Scientist: What surface of the bacterial cupin does this nanobody cover?

Colleague: A patch of strands and adjoining loops, mixing aromatic, polar and charged side chains. All structures and outcomes here are computed, not measured.

Scientist: The target sequence is: MKATIKYFDKAQEYYFQEGCFITEVSNSSDDEGLSIVQARVEPGRTTAWHFLTESVERYVILEGCGEVELGKQEISRVKAGDVVIIPAGMLQRITNNGKQDLKFLAICSPRFKTESYREG

The starting nanobody, numbered sequentially rather than by an antibody scheme, is: QVQLQESGGGLVQAGGSLRLSCAASGSTISSLNLGWYRQAPGKLRELVAAITISGDIYYADSVKGRFTISRDNAKNTVYLQMNSLKAEDTAVYYCNAIEFSSWGPENYWGQGTQVTVSS

Here is the predicted structure of the unmutated complex.
Amino acid sequence: MKATIKYFDKAQEYYFQEGCFITEVSNSSDDEGLSIVQARVEPGRTTAWHFLTESVERYVILEGCGEVELGKQEISRVKAGDVVIIPAGMLQRITNNGKQDLKFLAICSPRFKTESYREG
Amino acid sequence: QVQLQESGGGLVQAGGSLRLSCAASGSTISSLNLGWYRQAPGKLRELVAAITISGDIYYADSVKGRFTISRDNAKNTVYLQMNSLKAEDTAVYYCNAIEFSSWGPENYWGQGTQVTVSS
């Protein structure tokens, strides 16, 4: 791997089946160890229950507030600056019950691959 | 290598209907996330409707109940049925496809089709 810059480009944002919008920041086979995306959850939306088979996923909350549910346990509230660390195989979802977009980085190690995604 | 061609745009009176079509080539649409975006003059491009590989469907709140996205895998075509059209639906509508690979997602865009809703 050589030094590089991955420029953020909101124009490449897409809707993902989890129920949120994704902007890829870094996710390629040149860096198998880690991926980074920005996720955006619209007000009043809840992501689908899911888990990743192979990756630890980290939400780094950038904007807004959310209610995260892990392993179908009690709701935990999160706000900008908080980090949610989710082991591989753990069911997860997050709700934006606010009036503004909820934005967070989703950081996966090893990098996210769509075949790792499972609906729960 | 995925190519998208929109059709079906035009001028329509408020309250009317249009059906947009997007023919895909270079890949099968059953393996793509598909969407319709629109861009009005002076505004940012916004997602209007999407259908994922798994069949999950998204609608923007501004069009929910009026617009329907669908696909026909045999014709390799995605559609946007637009009913009860309003002046604020006036925009260029773009077909979008996303192909997922080991190199990440790749976005493909059509050239766009103009929809104009007159009062």

What do the CDR3 swaps p.Ile98Val and p.Trp103Asp do?

Colleague: Computed binding goes up. The starting binder has no reliable placement, but now its Val98 rests on target Tyr14 and its Asp103 grazes target Asn27, Ser28 and Ser29. Neither swap can be credited alone. Both enter the incumbent, the best design so far, on which each new design builds.

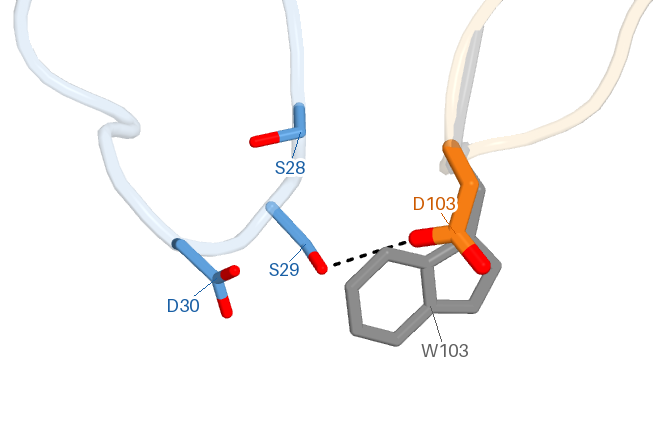
The swap p.Trp103Asp near target Ser28, Ser29 and Asp30, with the old side chain gray, the new orange and target residues blue. Here and below, any dashes link polar atoms that lie close in one sampled model; the text follows the consensus of the predictions, so the two can differ.

Scientist: And p.Phe100Val, also in CDR3?

Colleague: The calculation strongly disfavors it. Binder Phe100 lies against target Tyr14, Phe16 and Thr114; with valine, no dependable pose emerges. Valine is probably too small to span that patch.

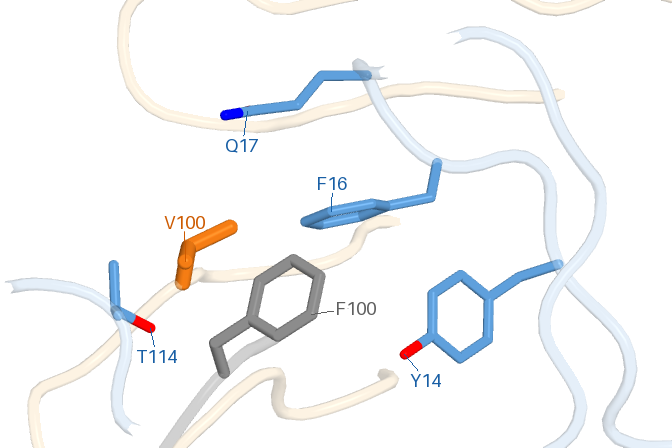
The swap p.Phe100Val beside target Tyr14, Phe16 and Thr114.

Scientist: What about p.Asn33Asp in CDR1 with p.Thr52Leu in CDR2?

Colleague: The pair is predicted to weaken binding. In the incumbent, Asn33 skims target Tyr15, while Thr52 sits against that ring and target Gln17. The new placement is uncertain, and the swaps' effects cannot be separated.

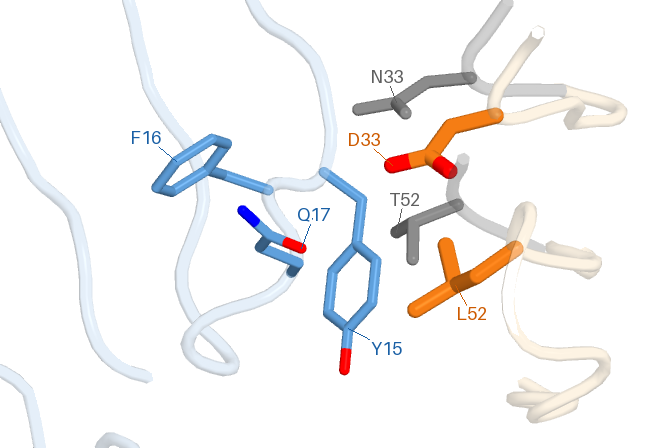
The swaps p.Asn33Asp and p.Thr52Leu near target Tyr15, Phe16 and Gln17.

Scientist: How does p.Tyr58Asp in CDR2 fare?

Colleague: Computed binding drops sharply. Binder Tyr58 nestles among target Tyr15, Phe21, Glu42 and Arg45, hydrogen bonding to Glu42. The new design has no trustworthy pose; aspartate presumably sacrifices the ring's packing and brings negative charge toward that glutamate.

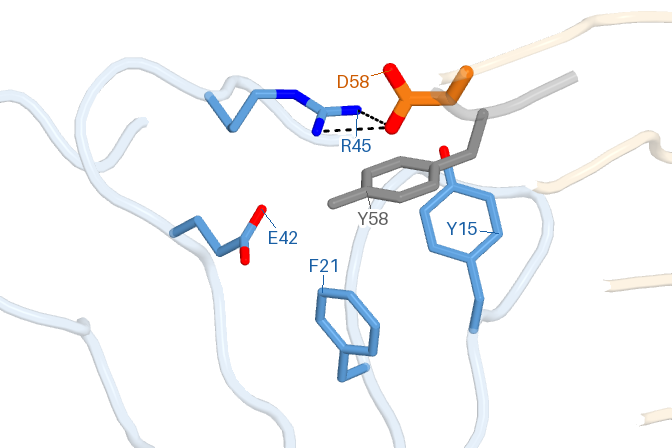
The swap p.Tyr58Asp among target Tyr15, Phe21, Glu42 and Arg45.

Scientist: What happens with p.Thr52Ile?

Colleague: The predicted effect is negative. Isoleucine keeps threonine's contact with target Gln17 but loses target Tyr15. Elsewhere, new contacts appear, but binder Asp56 and Tyr59 lose hydrogen bonds to target Tyr15 and Arg45. The extra bulk may unsettle CDR2.

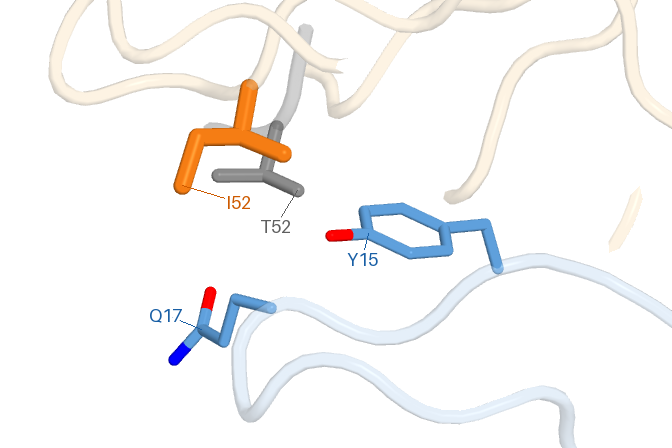
The swap p.Thr52Ile beside target Tyr15 and Gln17.

Scientist: And p.Asn33Met together with p.Pro105His in CDR3?

Colleague: This design is predicted to destabilize the complex. Binder Met33 reaches target Phe16 and Gln17. Binder His105 retains proline's packing against target Tyr14 and Glu24, adding a hydrogen bond to the latter. However, those same Asp56 and Tyr59 bonds disappear, perhaps outweighing the local gains.

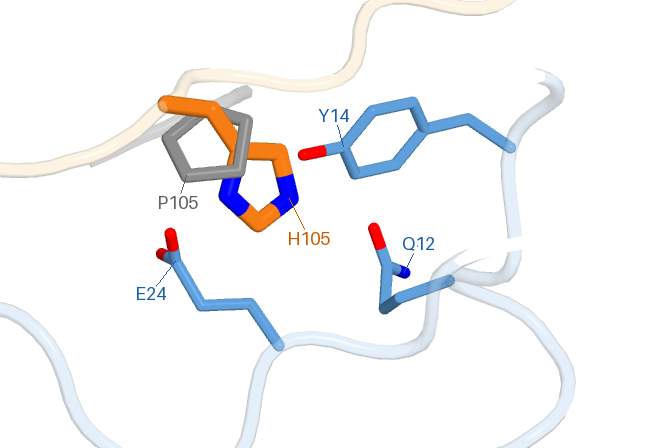
The swap p.Pro105His near target Gln12, Tyr14 and Glu24.

Scientist: What does p.Asp56Thr do in CDR2?

Colleague: It is favored by the calculation and joins the incumbent. Aspartate hydrogen bonds to target Tyr15, whereas threonine only brushes target Gln17, and binder Ala50 also loses contact with Tyr15. The contacts do not explain the gain.

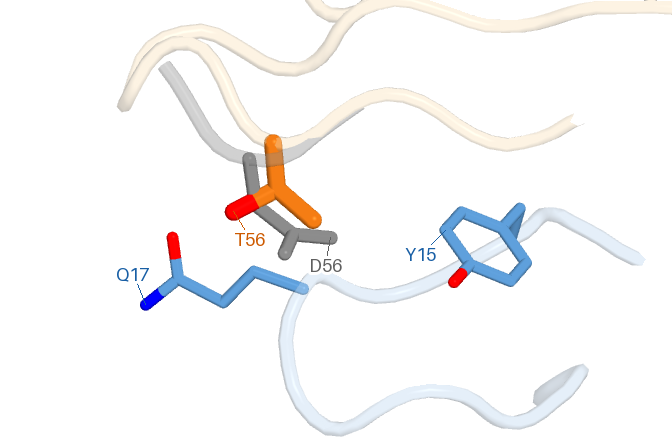
The swap p.Asp56Thr beside target Tyr15 and Gln17.

Scientist: How about p.Thr52His with p.Tyr58Gln?

Colleague: The predicted effect is strongly negative. Both original side chains press against target Tyr15, and without them the binder cannot be placed reliably. Losing the broad contacts of binder Tyr58 is a plausible cause, though histidine may contribute.

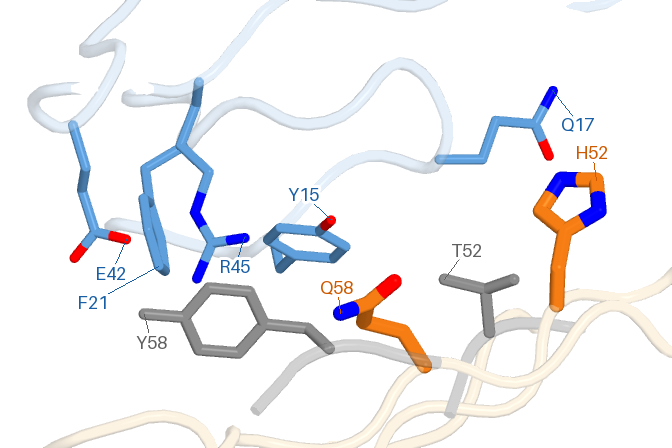
The swaps p.Thr52His and p.Tyr58Gln near target Tyr15, Gln17, Phe21, Glu42 and Arg45.

Scientist: And p.Thr56Leu plus p.Asp103Ser?

Colleague: Computed binding goes down. Leucine meets target Gln17 more fully than threonine, while serine keeps a light touch on target Asn27 but loses Ser29. Binder Asn33 gains hydrogen bonds, yet binder Thr52 leaves target Tyr15 and binder Ser54 loses its bond to Gln17. Leucine may crowd its neighbors, but its effect is not isolated.

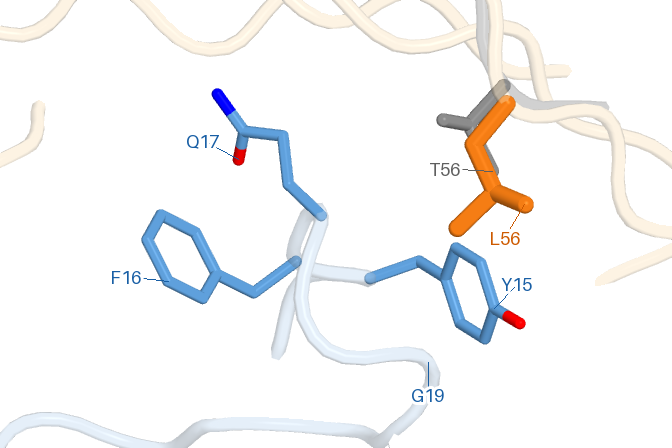
The swap p.Thr56Leu near target Tyr15, Phe16, Gln17 and Gly19.

Scientist: What comes of p.Thr52Ser?

Colleague: It is predicted to weaken binding greatly. Serine, like isoleucine, keeps target Gln17 and loses Tyr15. Binder Ser54 also loses its Gln17 bond, and binder Tyr58 its packing against target Phe21 and Glu42. With larger and smaller replacements both disfavored, threonine's particular shape seems to seat the loop.

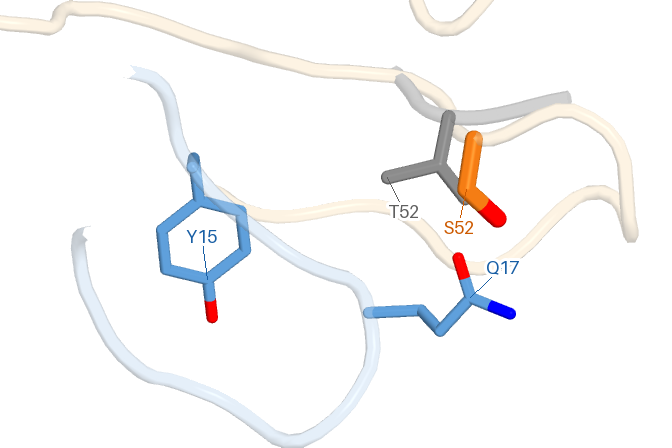
The swap p.Thr52Ser beside target Tyr15 and Gln17.

Scientist: And p.Phe100Gly?

Colleague: Computed binding falls steeply. The ring's contact with target Tyr14 vanishes, and glycine scarcely reaches target Thr114. The binder shifts, gaining a salt bridge from its Asp103 to target Arg111 but losing one from its Asp61 to target Arg45. This suggests the ring anchors the pose.

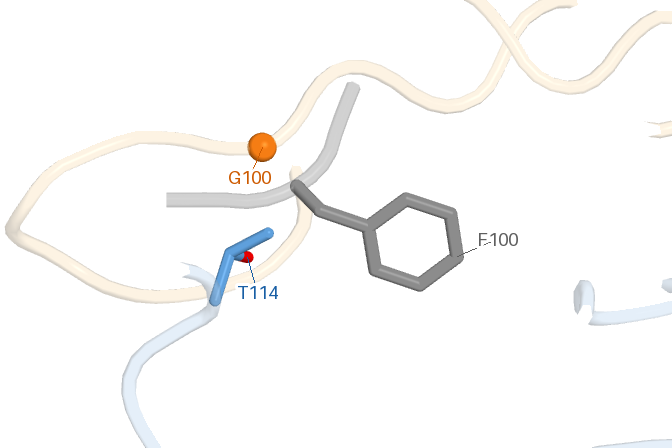
The swap p.Phe100Gly near target Thr114, with the old binder overlaid on the new pose.

Scientist: What about p.Pro105Ala?

Colleague: It is predicted to stabilize the complex and is carried forward. Alanine still rests on target Tyr14, while packing against target Glu24 gives way to a hydrogen bond from the binder's backbone. Proline lacks a backbone NH, so supplying one probably helps, although the earlier histidine design suggests that alone is no guarantee.

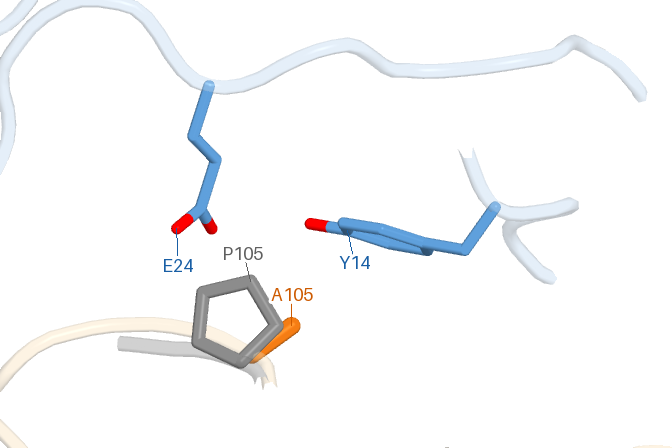
The swap p.Pro105Ala beside target Tyr14 and Glu24.

Scientist: How do p.Glu99Leu and p.Ser101Thr in CDR3 fare?

Colleague: The predicted effect is positive, and both enter the incumbent. Neither position holds a steady target contact before or after, though binder Ala50 regains target Tyr15. The benefit may be indirect, through loop shape, and cannot be assigned to either swap.

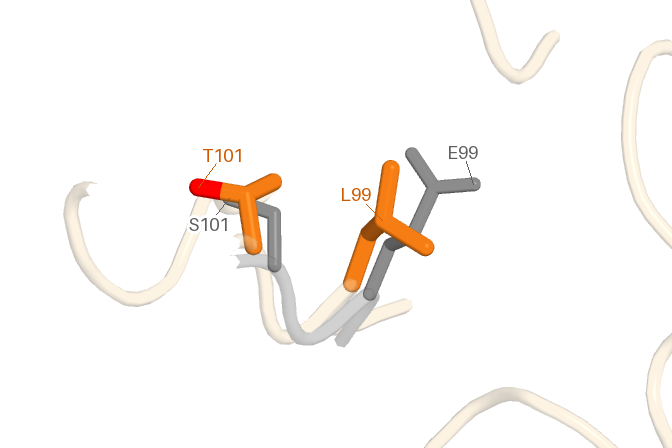
The swaps p.Glu99Leu and p.Ser101Thr, with no target residue near enough to draw.

Scientist: And p.Gly104Arg with p.Asn107Asp, in the same loop?

Colleague: They are heavily disfavored by the calculation. Binder Gly104 makes a backbone-to-backbone hydrogen bond with target Asn27, and binder Asn107 bonds to the backbone of target Gln12. Both become glancing contacts, and gains elsewhere fail to compensate. Arginine may restrict the backbone, while aspartate lacks asparagine's side-chain hydrogen bond donor.

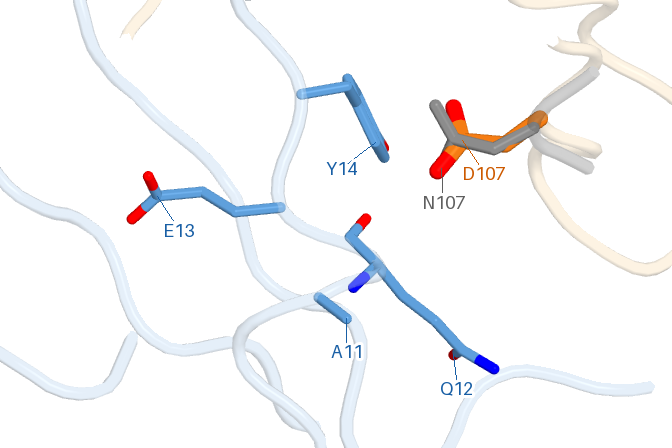
The swap p.Asn107Asp near target Ala11, Gln12, Glu13 and Tyr14.

Scientist: What does p.Phe100Tyr do?

Colleague: It is predicted to weaken binding. Both rings lie against target Tyr14, Phe16 and Thr114, so the contacts leave this unexplained. Partly burying the added hydroxyl may be costly.

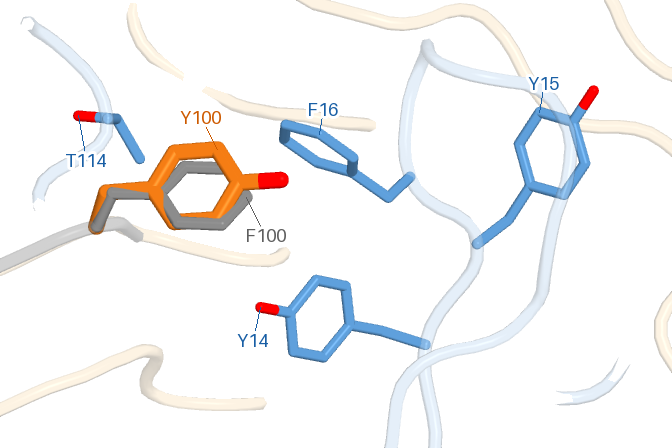
The swap p.Phe100Tyr beside target Tyr14, Tyr15, Phe16 and Thr114.

Scientist: And p.Tyr58Ile with p.Asp103Tyr?

Colleague: Together they are predicted to destabilize the complex severely. Isoleucine retains only target Tyr15, losing Phe21, Glu42 and Arg45. Binder Tyr103 leans on target Ser29 without aspartate's hydrogen bonds to it. Either loss could matter.

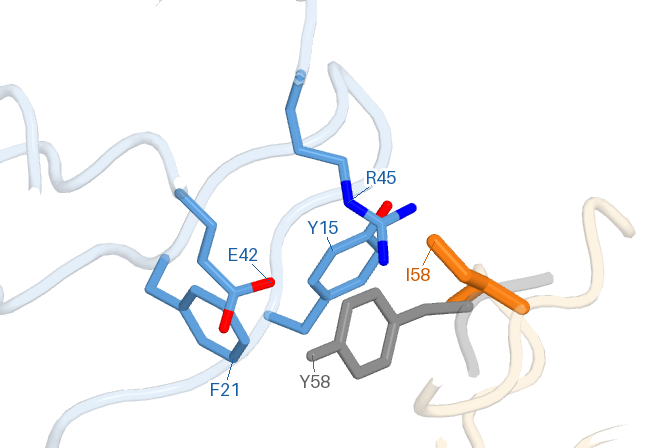
The swap p.Tyr58Ile among target Tyr15, Phe21, Glu42 and Arg45.

Scientist: Which design is best overall?

Colleague: The incumbent carrying p.Asp56Thr, p.Ile98Val, p.Glu99Leu, p.Ser101Thr, p.Trp103Asp and p.Pro105Ala. The calculation favors it far above the start and models its interface with confidence. Its sequence is: QVQLQESGGGLVQAGGSLRLSCAASGSTISSLNLGWYRQAPGKLRELVAAITISGTIYYADSVKGRFTISRDNAKNTVYLQMNSLKAEDTAVYYCNAVLFTSDGAENYWGQGTQVTVSS

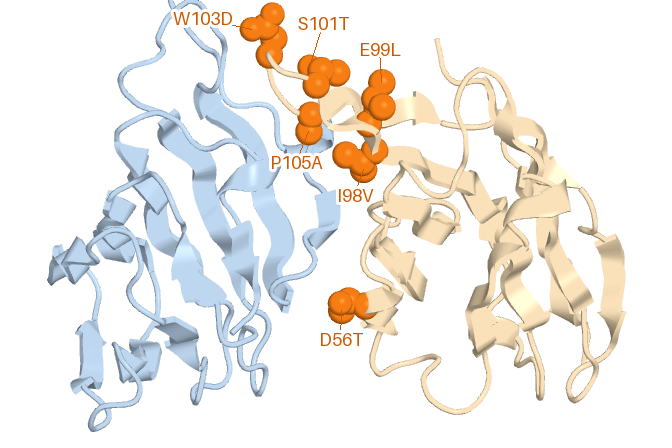
The final complex, with the target pale blue, the binder pale orange and side chains differing from the start as orange spheres.

Scientist: So what does this target want from a binder?

Colleague: The predictions favor two aromatic anchors: binder Tyr58 against target Tyr15, Phe21, Glu42 and Arg45, and binder Phe100 against target Tyr14, Phe16 and Thr114. Around them, they prefer compact side chains: threonines at binder 52 and 56 beside target Gln17, and binder Val98 and Ala105 on target Tyr14. Binder Asp103, Gly104 and Asn107 supply hydrogen bonds, though their evidence comes from paired swaps. The predictions argue against shrinking either anchor, adding a hydroxyl to binder Phe100, resizing binder Thr52, or gaining local packing at the expense of established hydrogen bonds.